# A nanobody against a bacterial thioredoxin family protein

How can a binder hold on to a surface crowded with charges of both signs? Lysine, arginine, aspartate and glutamate are all comfortable in water, and covering them costs energy unless they find new partners. That was the problem posed by a largely helical site on a thioredoxin family protein from Culicoidibacter larvae. The structures and outcomes that follow were all computed, and none was measured.

The target: MKNKIVIITNKLPIIILIRSIRRSKIMQTFNEQDAKDYISEHERVVIYVTTPFCGVCQSVKPLIGILAEAMEDVRFGEINLNLTPDLAKRYQISGAPTLLQFTYGELVQRVENFQNITQLYTTLERGFLK

The starting nanobody: QVQLVESGGGLVQAGGSLRLSCAVSGRIGSIATMGWFRQAPGKEREFVATIGWRSGSTLYADSVKGRFTISRDTAKNMVFLQMNSLKIEDTALYYCAVDVIIPPGGRLDEEFVDYWGQGTQVTVSS

The two are predicted to dock like this:
Amino acid sequence: MKNKIVIITNKLPIIILIRSIRRSKIMQTFNEQDAKDYISEHERVVIYVTTPFCGVCQSVKPLIGILAEAMEDVRFGEINLNLTPDLAKRYQISGAPTLLQFTYGELVQRVENFQNITQLYTTLERGFLK
Amino acid sequence: QVQLVESGGGLVQAGGSLRLSCAVSGRIGSIATMGWFRQAPGKEREFVATIGWRSGSTLYADSVKGRFTISRDTAKNMVFLQMNSLKIEDTALYYCAVDVIIPPGGRLDEEFVDYWGQGTQVTVSS
Repeated sequence: MKNKIVIITNKLPIIILIRSIRRSKIMQTFNEQDAKDYISEHERVVIYVTTPFCGVCQSVKPLIGILAEAMEDVRFGEINLNLTPDLAKRYQISGAPTLLQFTYGELVQRVENFQNITQLYTTLERGFLK
Repeated sequence: QVQLVESGGGLVQAGGSLRLSCAVSGRIGSIATMGWFRQAPGKEREFVATIGWRSGSTLYADSVKGRFTISRDTAKNMVFLQMNSLKIEDTALYYCAVDVIIPPGGRLDEEFVDYWGQGTQVTVSS
């Protein structure tokens, strides 16, 4: 029962995503300078914005981990909004959770709606096609 | 971690030309956006020009558009500002600036510049 929760979908990655979360390493948390460097050095980056003691952030984090495993050409990382004031001000981040999606160091979009993983996957995939 | 050294400033007559250079050293793999700011005596520092390090895309302040050209040489880690048709009001201390990521809108914002040079003086005489 450990590694198969089958979610019926037209997208096979969901089943693979659930299995991968049991084998994946934890998404790296960056300080502000390292986050900036990461954003500038890679083609496709997604930054998960959190705050301490955010219940919604904790509920969403497993979904982000699943996406990180499914989207192998995308670099995922995490920041603490309270410790990244430059990024918060620059991108006008009012709260957490938020995803920041970058292509070659340029912000493509902000995602603030985390209803389900299929919607998140589709949203990010469409953002990288632009 | 990034150091910026400007050069090429000096005294020039109105209508003349001058080329500023900015040598970049240190952790240059993180650089995404570079540009120039200037500060005239008694005035606030103002934006002059931006260049995207990878894209080569440029933006200019209206006051210098058509007269100044920003360029970069990624092999030599240099940024340049070619200043033509200089005016007395171009007299200022010129600063090289770096943002390690691409600013929203592509234009350097003084508030989010990560690294500044020490500046090079440009003086335009009548």

Numbering ran sequentially along each chain, without an antibody scheme. In the starting model, the nanobody's CDR3 loop lay across target Lys36, Lys89 and Arg90, while CDR1 met Asp37, Ser40 and Glu41. A script chose the substitutions, all in the binder, and each variant was compared with the baseline, the best design up to that point.

## CDR3 along the target's basic residues

The first variant, p.Ile102Phe, ranked far lower than the start and was dropped. Binder Ile102 had rested against target Gly105 and Glu106, with a hydrogen bond between its backbone and the glycine's. The variant could not be placed reliably, perhaps because the ring did not suit the loop as it then sat.

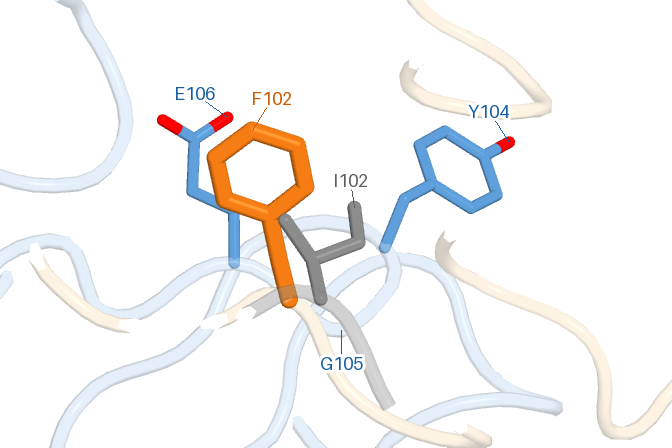
The site of p.Ile102Phe near Tyr104, Gly105 and Glu106; in close-ups the old side chain is gray, the new one orange and target residues blue. Here and below, any dashes link polar atoms that lie close in one sampled model; a bond that most other predictions lack is treated as absent in the text.

Next came p.Asp99Ser, p.Ile101Leu and p.Phe112Leu, together predicted to be severely damaging. Binder Asp99 had formed a salt bridge with target Arg90, Ile101 had nestled among Lys36, Ile39, Arg90 and Tyr91, and Phe112 had covered Lys89 and Arg90. No dependable complex emerged. All three positions had touched Arg90, so its surroundings may have changed too much.

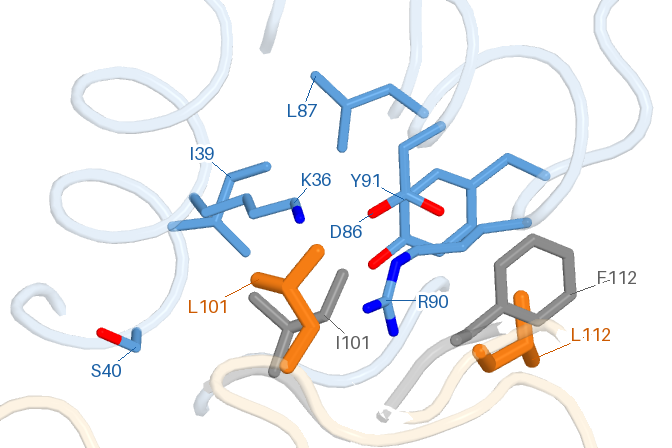
A view of p.Ile101Leu and p.Phe112Leu with target Lys36, Ile39, Arg90 and Tyr91.

The combination of p.Ile101Leu, p.Glu111Trp and p.Phe112Tyr ranked higher and became the baseline. Leu101 kept the isoleucine's contacts except Tyr91. Trp111 gave up a salt bridge but still lay against target Lys89, while Tyr112 added contact with Asp86 and hydrogen-bonded to the Arg90 backbone. Aromatic rings can pack against the long carbon stems of lysine and arginine, which may have helped, although no substitution could be credited alone.

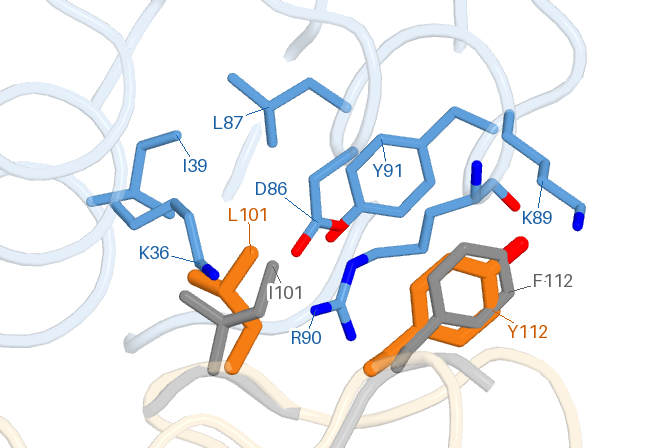
The substitutions p.Ile101Leu and p.Phe112Tyr among target Lys36, Ile39, Asp86, Lys89 and Arg90.

With p.Leu101Ile, p.Pro103Leu and p.Asp114Thr, the predicted effect was strongly negative. The binding geometry became uncertain. Isoleucine had already served at 101, so suspicion fell more on losing binder Pro103, which had only grazed target Arg90, or the salt bridge from Asp114 to target Lys36.

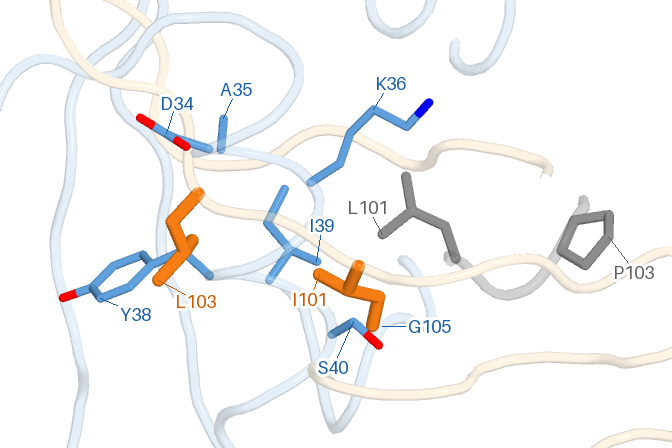
The variant with p.Leu101Ile and p.Pro103Leu laid onto the earlier pose, near target Lys36, Ile39, Ser40 and Gly105.

## CDR2 beside target Tyr104

The substitution p.Arg54Gly ranked worse, and the arginine stayed. It had only brushed target Tyr104; glycine made no lasting contact, while binder Asp114 picked up target Gln33. These small shifts did not explain the decline.

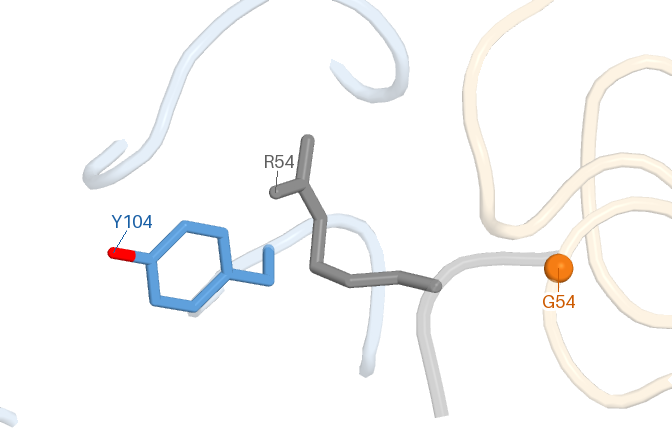
A close-up of p.Arg54Gly beside target Tyr104.

## Around target Lys36

For p.Leu101Gln, the prediction was very harmful. Binder Leu101 had fitted against target Ile39 and the side chains of Lys36 and Arg90, and glutamine left no trustworthy model. A polar amide probably made a poor replacement where nonpolar leucine and isoleucine had both fitted.

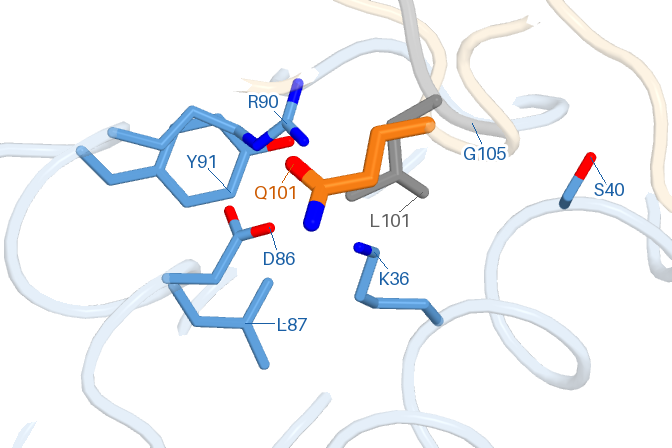
The p.Leu101Gln variant laid onto the earlier pose, among target Lys36, Ser40, Arg90 and Tyr91.

The variant p.Asp114Tyr ranked much lower. Binder Asp114 had paired with target Lys36 while sitting near the like charge of Asp86. Tyrosine removed both the attraction and the repulsion, and could not be positioned with confidence. The salt bridge may have mattered more, or the ring may have been too large.

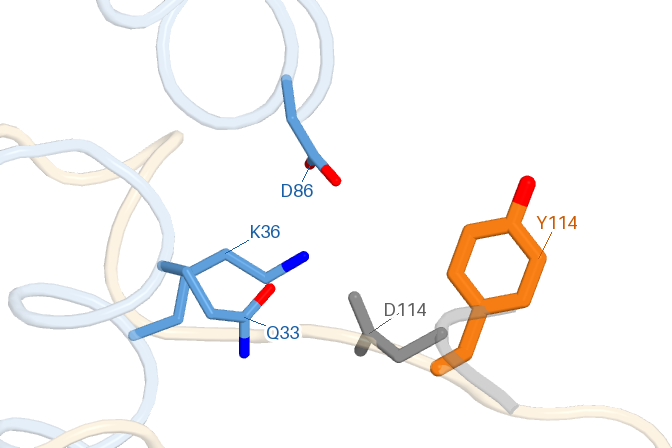
The p.Asp114Tyr variant laid onto the earlier pose, near target Gln33, Lys36 and Asp86.

Then p.Val100Phe was predicted to be highly damaging. Binder Val100 had leaned on target Lys36, its backbone hydrogen-bonded to Ser40. The phenylalanine variant found no reliable placement, suggesting little spare room there.

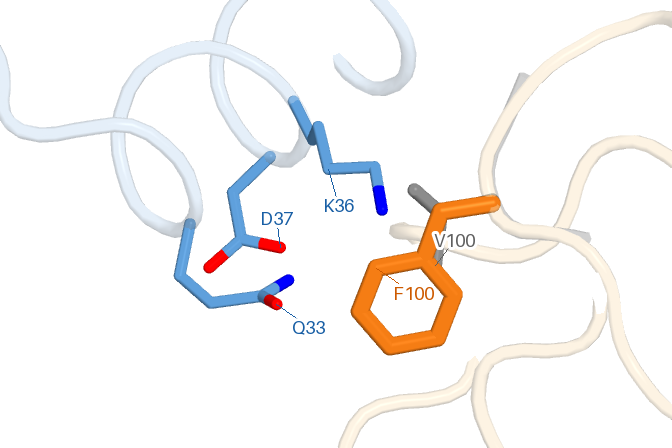
The site of p.Val100Phe with target Gln33, Lys36 and Asp37.

## CDR1 and CDR3 around target Ser40

Together, p.Ser30Thr, p.Ile102Lys and p.Tyr112Trp were predicted to be tolerated, ranking about level, so the baseline stood. Thr30 kept a backbone hydrogen bond to target Ser40 but traded those to Asp37 and Glu41 for simple contact. Lys102 made a salt bridge with Glu106 and a backbone hydrogen bond to Arg90. Trp112 kept the tyrosine's neighbors without its hydrogen bond. Gains and losses may have canceled.

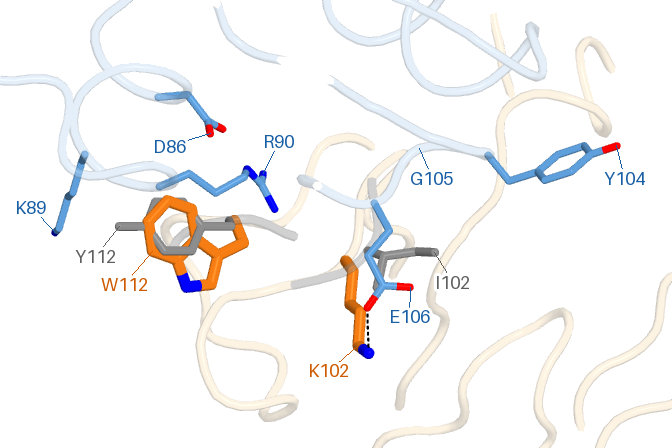
A view of p.Tyr112Trp and p.Ile102Lys with target Asp86, Lys89, Arg90 and Glu106.

For p.Ile31Ser, the predicted effect was positive, and it was carried forward. Isoleucine had hardly reached target Ser40, whereas serine hydrogen-bonded to it and touched Gly105. A small hydroxyl side chain seemed better matched to this polar spot.

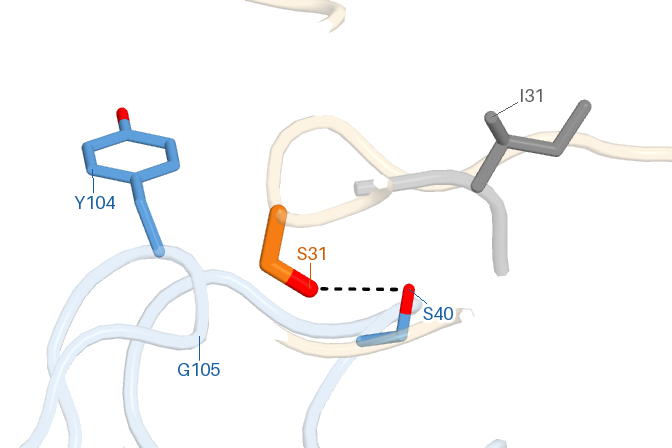
The substitution p.Ile31Ser near target Ser40, Tyr104 and Gly105, with the old binder laid onto the new pose.

Its neighbor was changed by p.Ser30Trp, which was predicted to be advantageous and joined the baseline. Binder Ser30 had by then only skimmed target Ser40 and Tyr104. Tryptophan spread over Glu41, His42 and Tyr104 and made a backbone-to-backbone hydrogen bond with Ser40. Elsewhere, binder Asp114 gained target Gln33 and Trp111 lost Asp86. The broad indole probably covered surface that serine could not reach.

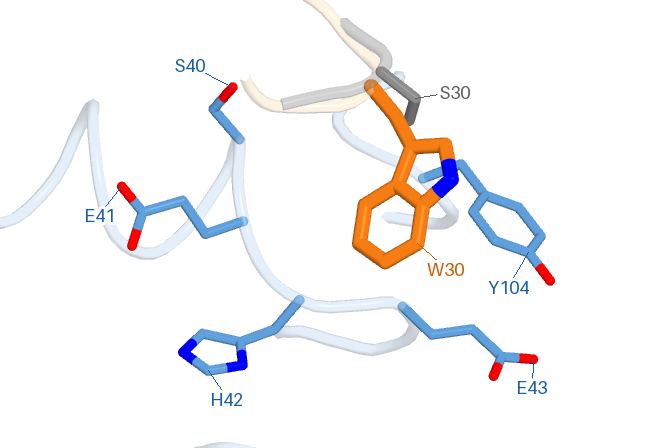
A close-up of p.Ser30Trp with target Ser40, Glu41, His42, Glu43 and Tyr104.

On this baseline, p.Val100Phe was tried again and ranked far worse. Phe100 touched target Asp37, giving up valine's contact with Lys36 and backbone hydrogen bond to Ser40. Binder Ser31 also lost its bond to Ser40, although Asp99 gained a salt bridge with Lys36. The ring appeared to pry both loops away from Ser40.

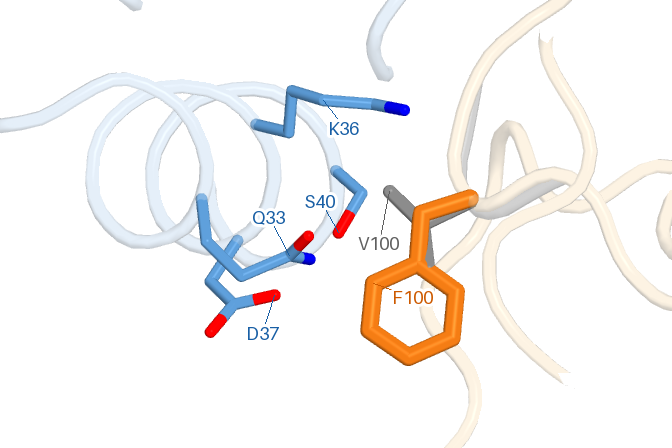
The substitution p.Val100Phe among target Gln33, Lys36, Asp37 and Ser40.

A variant with p.Trp30Ser, p.Pro103Tyr and p.Trp111Arg was predicted to be very harmful. Its placement was unresolved. It removed the broad Trp30 contact, replaced the proline, and put a positive charge where Trp111 had met target Lys89; any of these could have contributed.

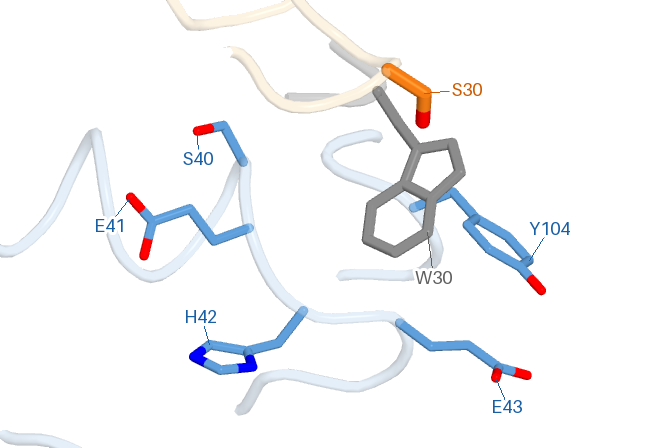
The site of p.Trp30Ser with target Ser40, Glu41, His42, Glu43 and Tyr104.

The set p.Gly29Val, p.Ser31Arg and p.Pro103Asp ranked far lower. Again no credible complex formed in the model. Binder Gly29 and Pro103 had made only faint contacts but may have shaped their loops, and arginine was a bulky replacement for the serine bonded to target Ser40.

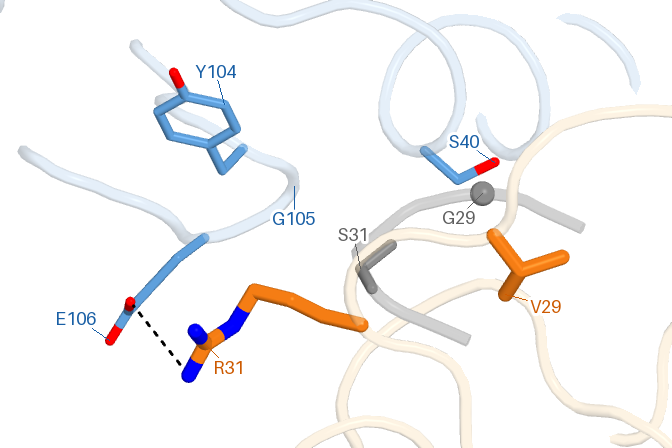
A view of p.Ser31Arg and p.Gly29Val near target Ser40, Tyr104, Gly105 and Glu106.

Combining p.Ile28Leu, p.Ala32Gly and p.Ile102Phe was predicted to be helpful, and all three entered the baseline. Position 28 stayed off the target and position 32 still only grazed Ser40. Phe102 kept the backbone hydrogen bond to target Arg90 and the contact with Glu106, and added Gly105. Binder Trp30 reached target Glu43, while Arg27 lost its salt bridge with Glu41 and Arg54 left Tyr104. Phenylalanine at 102 had fared badly in the starting design, so its effect apparently depended on the surrounding sequence; its share of this gain was not isolated.

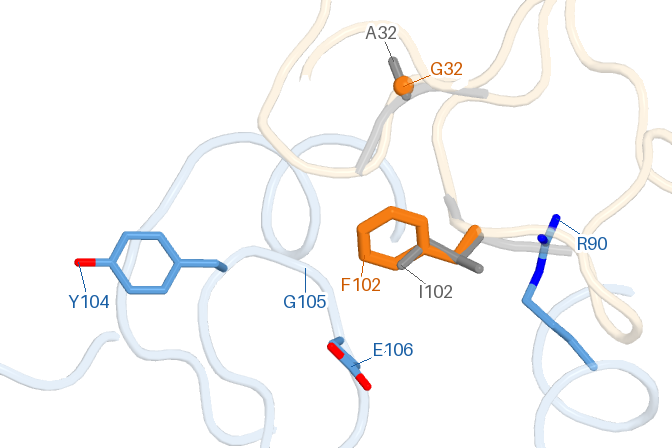
The substitutions p.Ile102Phe and p.Ala32Gly with target Arg90, Tyr104, Gly105 and Glu106.

The predicted effect of p.Gly29Glu, p.Trp30Lys and p.Ser31Leu was sharply negative. Glu29 sat near the like charge of target Glu41. Lys30 exchanged all the tryptophan's contacts for a salt bridge with Asp37, and Leu31 made no stable contact. Binder Arg27 regained Glu41, but Val100 lost its hydrogen bond to Ser40. The added salt bridges apparently could not replace the packing and hydrogen bonds.

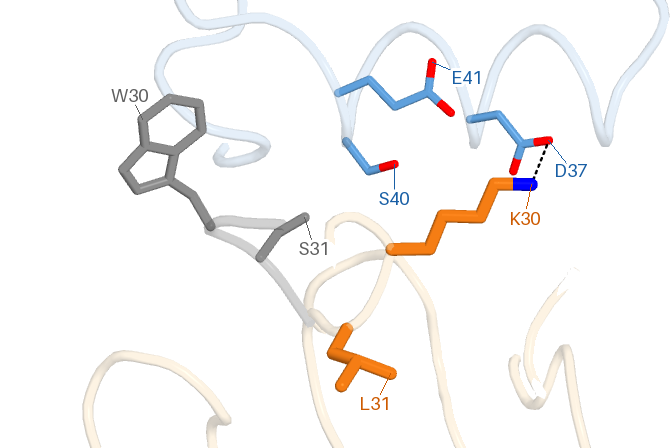
A view of p.Trp30Lys and p.Ser31Leu near target Asp37, Ser40 and Glu41, with the old binder laid onto the new pose.

## CDR3 at target Arg90

On its own, p.Pro103Ile ranked much worse. Both residues only brushed target Arg90, and binder Leu101 lost contact with Ser40. The contacts explained little. Since every variant replacing this proline fared badly, its rigid ring may have held CDR3 in shape.

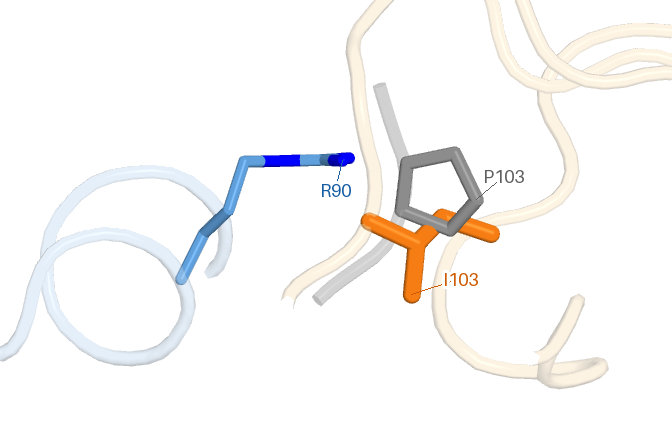
A close-up of p.Pro103Ile beside target Arg90.

The substitution p.Asp99Asn was predicted to be severely damaging. Asparagine, similar in size but neutral, lost the salt bridge with target Arg90 and kept no steady contact. Binder Leu101 gained a backbone hydrogen bond to Arg90, but Trp30 lost target Glu43 and Phe102 lost Gly105. The negative charge was most likely what this position needed.

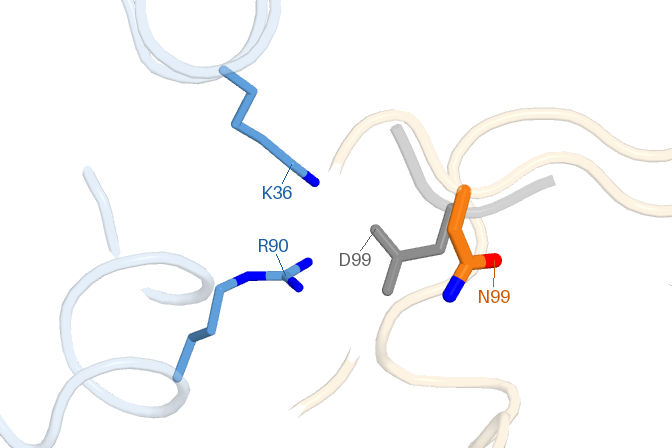
The site of p.Asp99Asn with target Lys36 and Arg90.

## The whole interface

The best design was the baseline formed by p.Ile28Leu, p.Ala32Gly and p.Ile102Phe, which also carried Trp30, Ser31, Leu101, Trp111 and Tyr112. It ranked far above the start, with a confidently predicted interface.

Its sequence: QVQLVESGGGLVQAGGSLRLSCAVSGRLGWSGTMGWFRQAPGKEREFVATIGWRSGSTLYADSVKGRFTISRDTAKNMVFLQMNSLKIEDTALYYCAVDVLFPPGGRLDEWYVDYWGQGTQVTVSS

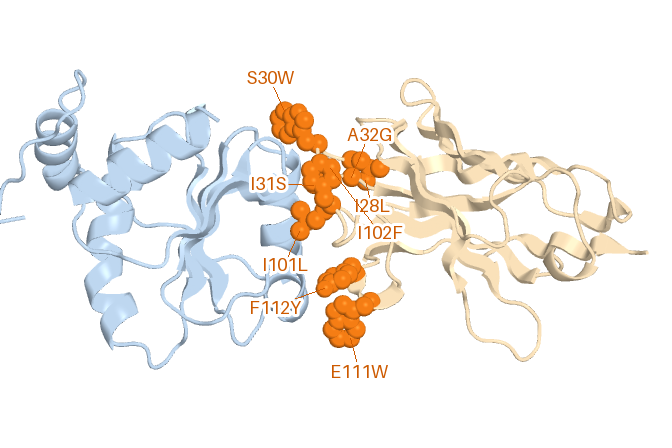
The whole final complex, with the target pale blue, the binder pale orange and side chains that differ from the start as orange spheres.

What did this target want from a binder? Around its Lys36 and Arg90, the predictions favored aspartates at binder positions 114 and 99, a compact valine at 100 and an aliphatic residue at 101. Around its Ser40 and the adjoining loops, they favored a broad tryptophan at 30 and a small, hydrogen-bonding serine at 31. Aromatics at 111 and 112 covered target Lys89 and its neighbors, and one at 102 met Gly105 and Glu106, though these were favored only in combinations.

The predictions argued against removing either aspartate, adding bulk at 100, putting a polar amide at 101, or trading the CDR1 packing for charges. They also favored keeping Pro103 and Arg54, even though neither made much contact with the target.